User: The target is a CBS domain-containing protein from Rhodospirillales, possibly just one domain of it: MLISGVLAYKGHKIYEISPGASLREAASLLLEKNIGAVICSDGSGGIVGILSERDIARAFARMGTDMIALSVADAMSRDVVACAADDHVEEILEIMTETRCRHIPVVKDGEVLGLVSIGDLVKASKRST

The starting binder is this nanobody, numbered sequentially along its chain: QVQLQESGGGLVQAGESLRLSCAASGGTSSINVMGWFRQAPGKEREFVASINRRGTTLYAMDFVKGRFTISRDNSKNTLYLQMNSLKPEDTAVYYCAATTRRYIAMKESYYDYWGQGTQVTVSS

Folding the sequences together gives this model.
């Protein structure tokens, strides 16, 4: 099964947030869209990071209420691993394990096509068996 | 042992273009991903862009806002970075990096092989 099949199933909506935005803005976006992670970029096609609910939780655990002053850039993961739409789901699952990345952007020709989670790929893997 | 050699750096005026090259030699059949990093004076080395054998690319946002294009020629084992509309803040040592890993990544620790760097200086 290809990553393109996972994108077709989950939908192609892409949510991005500026690295200069506040963690509160990021948390609001995650809640409003019912998503676990968001790509950090300015819409230029480049990526600077991934911000997840786990990252926000870590910021709170580390800083308590002082996290309110943090930006997305202060809390986001800069350890970005990317894949292509024609990559195989099983291969990307192995990569997620090796890198400990739970979310991987899908890219083509300098553009972001979507963001896949380990949960998305596990579901897709079960459908293929 | 894989060896990487950058070329094409130099002194240019703001608004001009440069094309960097990185020639790979020695055991290159195992290289999957190649990329560019840069280090400005007094700053940490940062990711610019990377590309795999299949042409999948990943760009950093902060300093590459549509002005830089990464490409590679697999038959020549050569990586390129086309840099247009150069600005003084693009002044840095540019490093070629490569890995046998099958995925594109921004973090330096995923890259196993590094060139010596080529200086790019952009004057106003």
């Amino acid at each position: 099964m290809l990553i393109s099949g996972v994108l077709a199933y989950k939908g192609h909506k892409i949510y991005e947030i500026s690295p200069g935005a506040s963690l509160r803005e990021a948390a609001s976006l995650l809640l409003e869209k019912n998503i676990g992670a968001v790509i950090c970029s300015d819409g230029s096609g480049g990526i600077v990071g991934i911000l997840s609910e786990r990252d926000i939780a870590r910021a709170f655990a580390r800083m308590g209420t002082d996290m309110i002053a943090l930006s997305v850039a202060d809390a986001m993961s800069r350890d970005v691993v990317a894949c292509a739409a024609d990559d195989h789901v099983e291969e990307i699952l192995e990569i997620m394990t090796e890198t400990r990345c739970r979310h991987i952007p899908v890219v083509k020709d300098g553009e972001v096509l979507g963001l896949v989670s380990i949960g998305d790929l596990v579901k897709a893997s079960k459908r293929s068996t | 042992q894989v060896q990487l050699q950058e070329s094409g750096g130099g002194l240019v005026q703001a608004g001009e273009s440069l094309r960097l090259s990185c020639a790979a030699s020695g055991g290159t059949s195992s290289i999957n991903v190649m990329g560019w990093f840069r280090q400005a004076p007094g700053k940490e080395r940062e990711f610019v862009a990377s590309i795999n054998r299949r042409g999948t690319t990943l760009y950093a946002m902060d300093f590459v806002k549509g002005r830089f294009t990464i490409s590679r020629d697999n038959s020549k084992n050569t990586l390129y970075l086309q840099m247009n509309s150069l600005k003084p803040e693009d002044t840095a040592v540019y490093y070629c990096a490569a890995t046998t890993r099958r995925y594109i990544a921004m973090k330096e620790s995923y890259y196993d092989y590094w060139g010596q760097g080529t200086q790019v200086t952009v004057s106003s």

Where does it sit on the target?

Reply: Every structure and binding outcome here is a computer prediction, with nothing measured. The site spans a helical face including Glu94, Ile95, Glu98 and Thr99, strand residues such as Val48, Ala82 and Ala84, and loops carrying Asp42, Ile47, Asp79 to Val81, Asp86, Asp87 and Gly110. It mixes acidic and hydrophobic side chains with accessible backbone. The nanobody meets it with CDR2, CDR3 and framework Met61.

User: What's the likely effect of R54Y?

Reply: Likely a loss in binding. In CDR2, Arg54 forms salt bridges with the target's Asp86 and Asp87, whereas tyrosine finds no lasting contact. The pose shifts: the binder's Arg102 picks up Asp87 and Thr56 reaches target Val107, but CDR2 loses contacts with Ala82 and Gly110. The acidic pair probably needs a positive partner, so the starting design stays ahead.

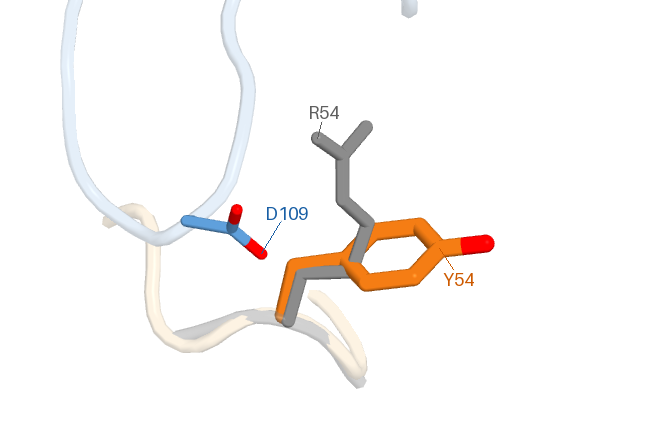
R54Y near target Asp109, with the old binder laid onto the new pose; in the close-ups the old side chain is gray, the new one orange and target residues blue. These views use one predicted model apiece and draw its polar contacts as dashes; only those that persist from model to model count as bonds in the text.

User: Is the Y103R variant predicted to strengthen or weaken binding?

Reply: Predicted to weaken it greatly. Tyr103 in CDR3 rests against the target's Val81, Ile95 and Thr99, and with arginine there the nanobody has no reliable placement. This largely nonpolar patch probably suits a broad ring much better than a charged group that is costly to strip of water.

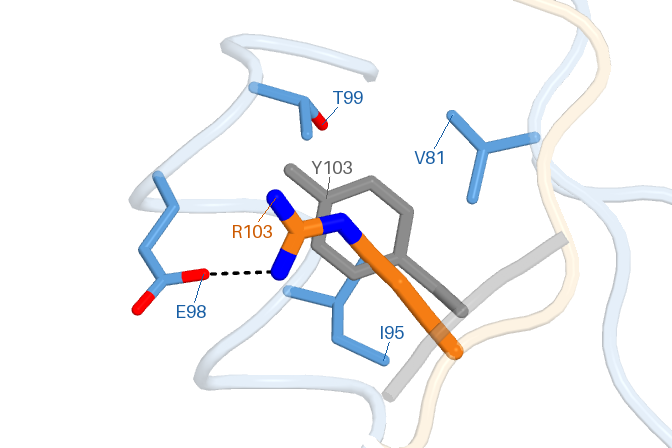
Y103R with target Val81, Ile95, Glu98 and Thr99.

User: Briefly: Y110M and binding?

Reply: No real effect is predicted. The binder's Tyr110, in CDR3, hydrogen-bonds to target Asp79 and lies against both it and Thr99. Methionine only grazes Thr99, while the binder's Lys107 gains a salt bridge to Asp79, which may offset the loss. The starting design remains the best design so far.

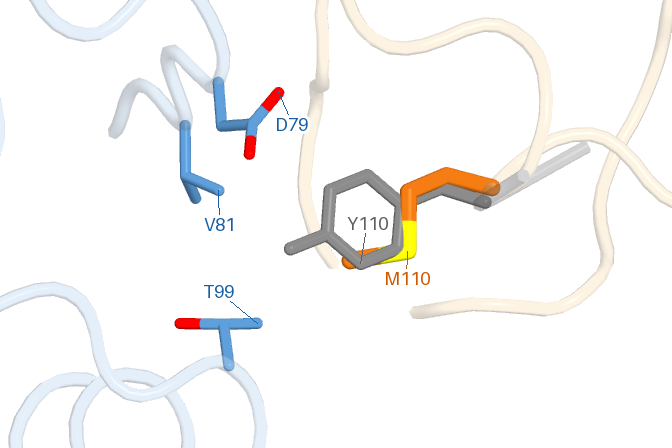
Y110M with target Asp79, Val81 and Thr99.

User: Say whether A105M, K107T and Y110K together hurt or help.

Reply: They are predicted to hurt. All three lie in CDR3. Met105, like the alanine before it, only brushes the target around Val80. Thr107 hydrogen-bonds to Asp79, where lysine was packed, and Lys110 keeps none of the tyrosine's contacts. Elsewhere, Arg102 comes off target Ile95, and the binder's Asp62 approaches the like-charged target Asp42. No single mutation can be blamed, and none is kept.

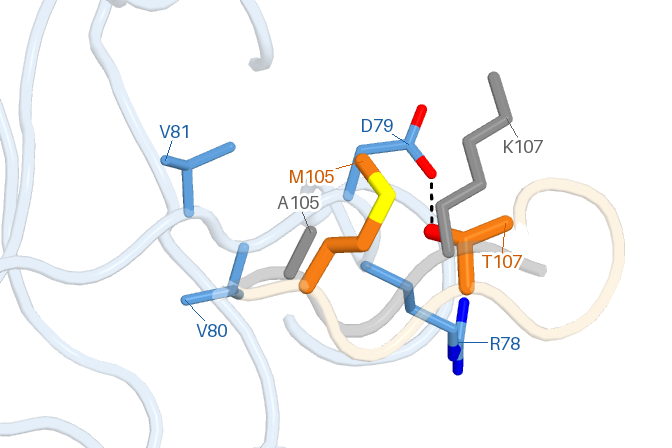
K107T and A105M with target Arg78, Asp79, Val80 and Val81.

User: What's the likely effect of Y110A?

Reply: Likely a gain in binding. The contacts don't explain it: alanine gives up the tyrosine's hydrogen bond and packing at target Asp79 and Thr99, and the binder's Asp62 again sits near Asp42. The ring appears dispensable. Y110A is carried forward, making this the best design so far.

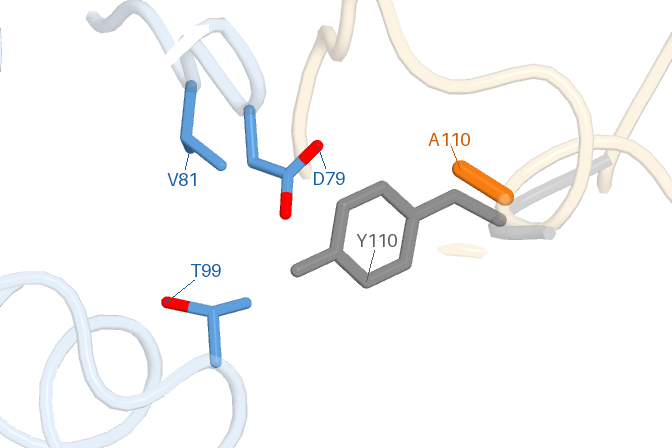
Y110A with target Asp79, Val81 and Thr99.

User: Does I104L strengthen or weaken binding?

Reply: It is predicted to weaken it. Both isoleucine and leucine at this CDR3 position make a main-chain hydrogen bond with target Ala82, and leucine adds packing against it. Farther off, the binder's Lys65 gains a hydrogen bond to the backbone of target Gly110, but Met61 loses Ser41 and Asp42. That framework loss may outweigh the gains in this design, and Ile104 stays.

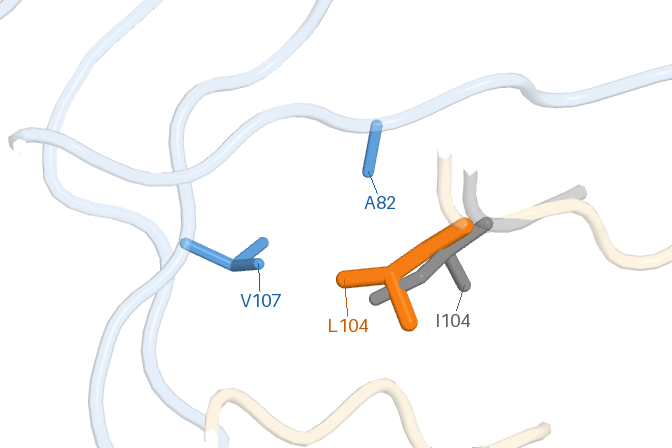
I104L with target Ala82 and Val107.

User: And R102T, briefly?

Reply: It is expected to impair binding severely. In the best design so far, Arg102 reaches from CDR3 to form a salt bridge with Glu94 on the target's helix. Threonine is short and neutral, and makes only glancing contact with Ile95. This acidic face seems to call for both reach and positive charge.

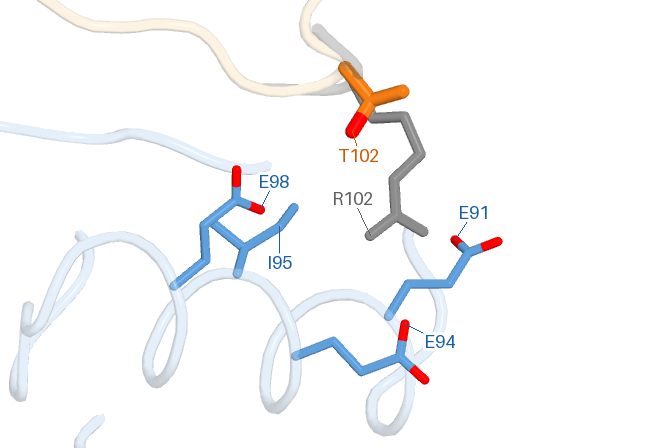
R102T with target Glu91, Glu94, Ile95 and Glu98.

User: Say whether T57P hurts or helps.

Reply: It hurts badly in the prediction. Thr57 in CDR2 hydrogen-bonds to the backbone of target Gly110. Proline sits against Asp109 and Gly110, but has neither a hydroxyl nor a backbone NH to donate. The binder's Leu58 also loses Ala82, and Tyr59 loses its main-chain bond to Ile47, suggesting that in this design the rigid ring unsettles the neighboring stretch. The mutation is not kept.

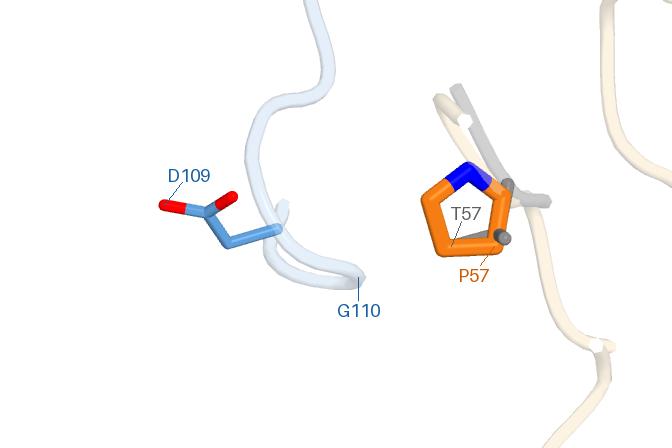
T57P with target Asp109 and Gly110.

User: What's the likely effect of combining T57P, I104L and K107A?

Reply: Likely a gain in binding. Pro57 trades the hydrogen bond to target Gly110 for packing on Asp109. Leu104 keeps the main-chain bond to Ala82 and adds packing there. Ala107 still touches Asp79, though the lysine's salt bridge is gone. Elsewhere, the binder's Arg54 settles against Asp86, Thr56 gains target Val107, and Arg102 gains a salt bridge with Glu91.

T57P and I104L each lower predicted binding alone, so their effects appear to depend on context. K107A is not tested alone and cannot take the credit. All three join Y110A in the best design so far.

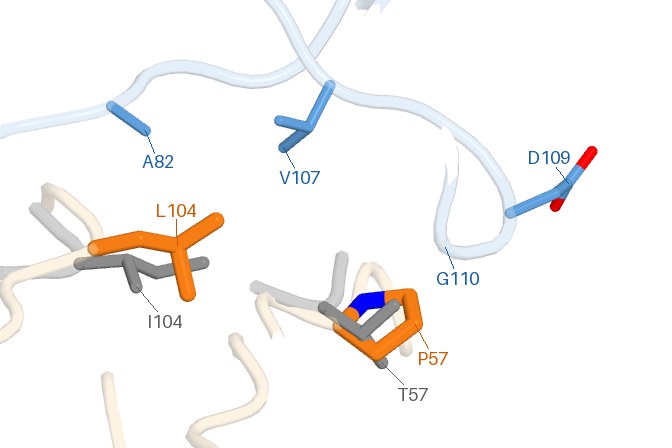
I104L and T57P with target Ala82, Val107, Asp109 and Gly110.

User: Is the T56F variant predicted to strengthen or weaken binding?

Reply: Predicted to weaken it sharply. Thr56 in CDR2 nestles against the target's Ala84 and Val107. With phenylalanine, no dependable arrangement of the complex emerges. The ring is probably too bulky for the space that threonine fills.

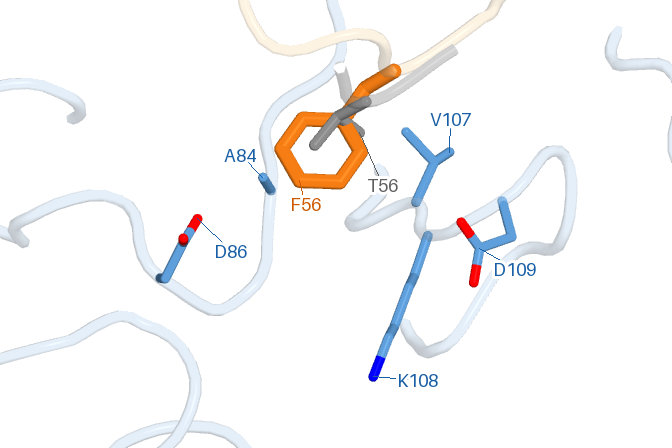
T56F with target Ala84, Asp86, Val107, Lys108 and Asp109.

User: Briefly: R54Y, T56S and A105S together?

Reply: They impair predicted binding greatly. Tyr54 loses the salt bridges to target Asp86 and Asp87. Ser56, lacking threonine's methyl group, leaves Val107 and only skims Ala84 and Asp86. Ser105 stays marginal, as alanine is. The result fits the earlier loss with R54Y alone, but each mutation's share is unknown, and none is carried forward.

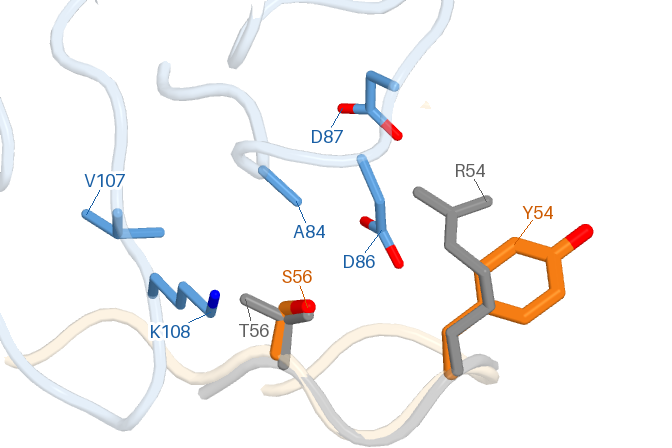
T56S and R54Y with target Ala84, Asp86, Asp87, Val107 and Lys108.

User: Does Y59F hurt or help?

Reply: Neither, according to the prediction. At this CDR2 position either ring lies against target Gly110, where the absence of a side chain leaves the backbone accessible. The hydroxyl seems to add little. The best design so far keeps Tyr59.

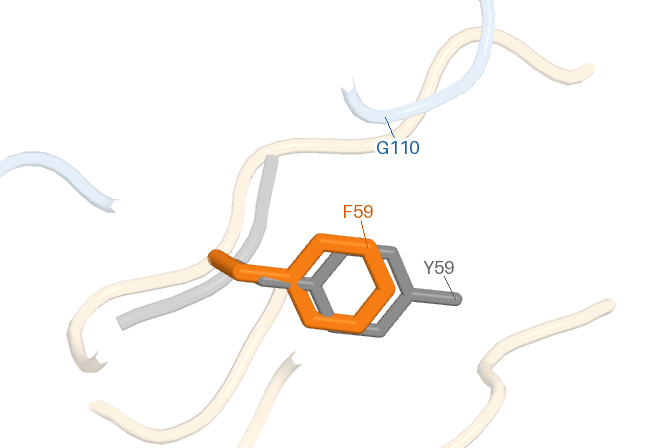
Y59F with target Gly110.

User: What's the likely effect of Y103T?

Reply: Likely a large loss in binding. Tyrosine covers the target's Val81, Ile95 and Thr99, while threonine makes only faint contact with Asp79, Val81 and Ala82. The pose moves, and although Arg102 gains Ile95, it loses Glu91, and CDR2 loses packing on target Val107 and Ala82. Taken with Y103R, this suggests the patch needs a side chain that is both large and mostly nonpolar.

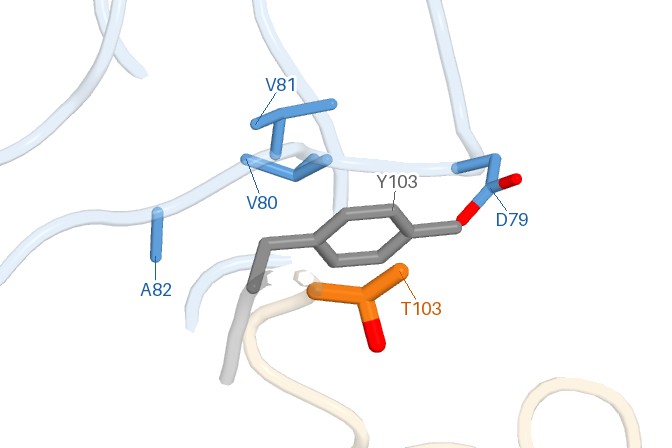
Y103T with target Asp79, Val80, Val81 and Ala82, the old binder laid onto the new pose.

User: Is the A110R variant predicted to strengthen or weaken binding?

Reply: Predicted to strengthen it. The binder's Ala110 has no persistent contact, whereas arginine forms a salt bridge with target Asp79 and packs against Thr99. It plausibly supplies the partner that Asp79 has lacked since K107A. Charge alone may not suffice, since lysine at 110 makes no lasting contact in the earlier triple mutant, albeit with different neighbors. Arg110 joins the best design so far.

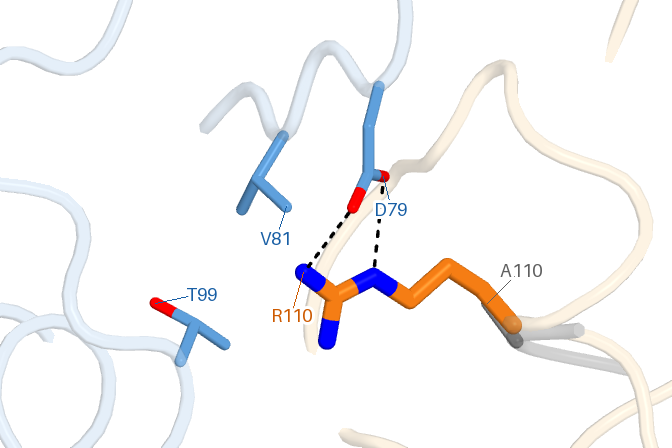
A110R with target Asp79, Val81 and Thr99.

User: Briefly: the binder's T99S and binding?

Reply: Essentially no predicted effect. Neither threonine nor serine at this CDR3 position holds a contact with the target. The close approach of the binder's Asp62 to target Asp42 disappears without a clear benefit, so the threonine stays.

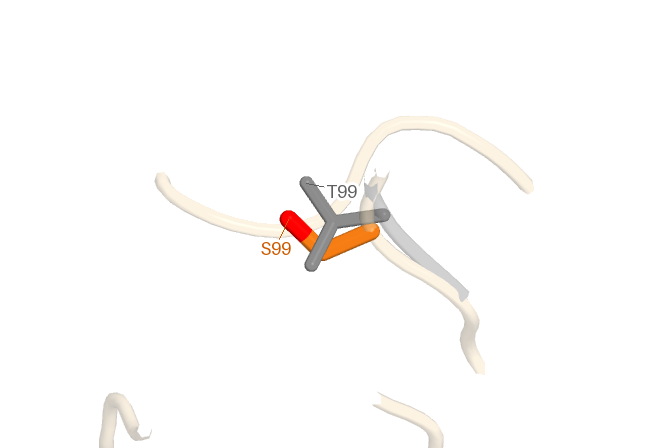
T99S in the binder, with no target residue close enough to be drawn.

User: Which design is best overall?

Reply: The one that differs from the start by T57P, I104L, K107A and Y110R. It is predicted to bind far better than the starting nanobody, with a confidently modelled interface. Its sequence is: QVQLQESGGGLVQAGESLRLSCAASGGTSSINVMGWFRQAPGKEREFVASINRRGTPLYAMDFVKGRFTISRDNSKNTLYLQMNSLKPEDTAVYYCAATTRRYLAMAESRYDYWGQGTQVTVSS

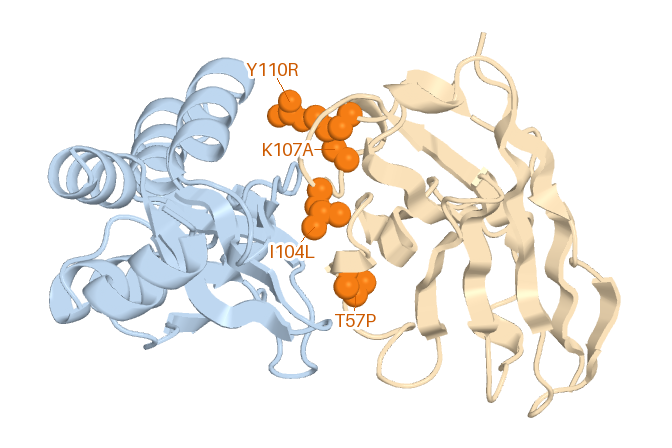
The whole final complex, with the target pale blue, the binder pale orange and side chains that differ from the start as orange spheres.

User: What does this target want from a binder?

Reply: The predictions favor arginines facing its acidic groups: Arg54 for Asp86 and Asp87, Arg102 for Glu94 and Glu98, and Arg110 for Asp79. They also favor a large aromatic side chain at binder position 103, covering target Val81, Ile95 and Thr99, and a compact threonine at 56 against target Ala84 and Val107. Either tyrosine or phenylalanine serves at 59.

The binder's Leu104 and Met106 make main-chain bonds to target Ala82 and Val80, while Leu58 and Met61 add packing. Of these, only position 104 is varied. Pro57, Leu104 and Ala107 are supported only as a set.

The predictions argue against removing the positive charge at 54 or 102, putting a charged or small residue at 103, adding a bulky ring at 56, or introducing Pro57 or Leu104 alone.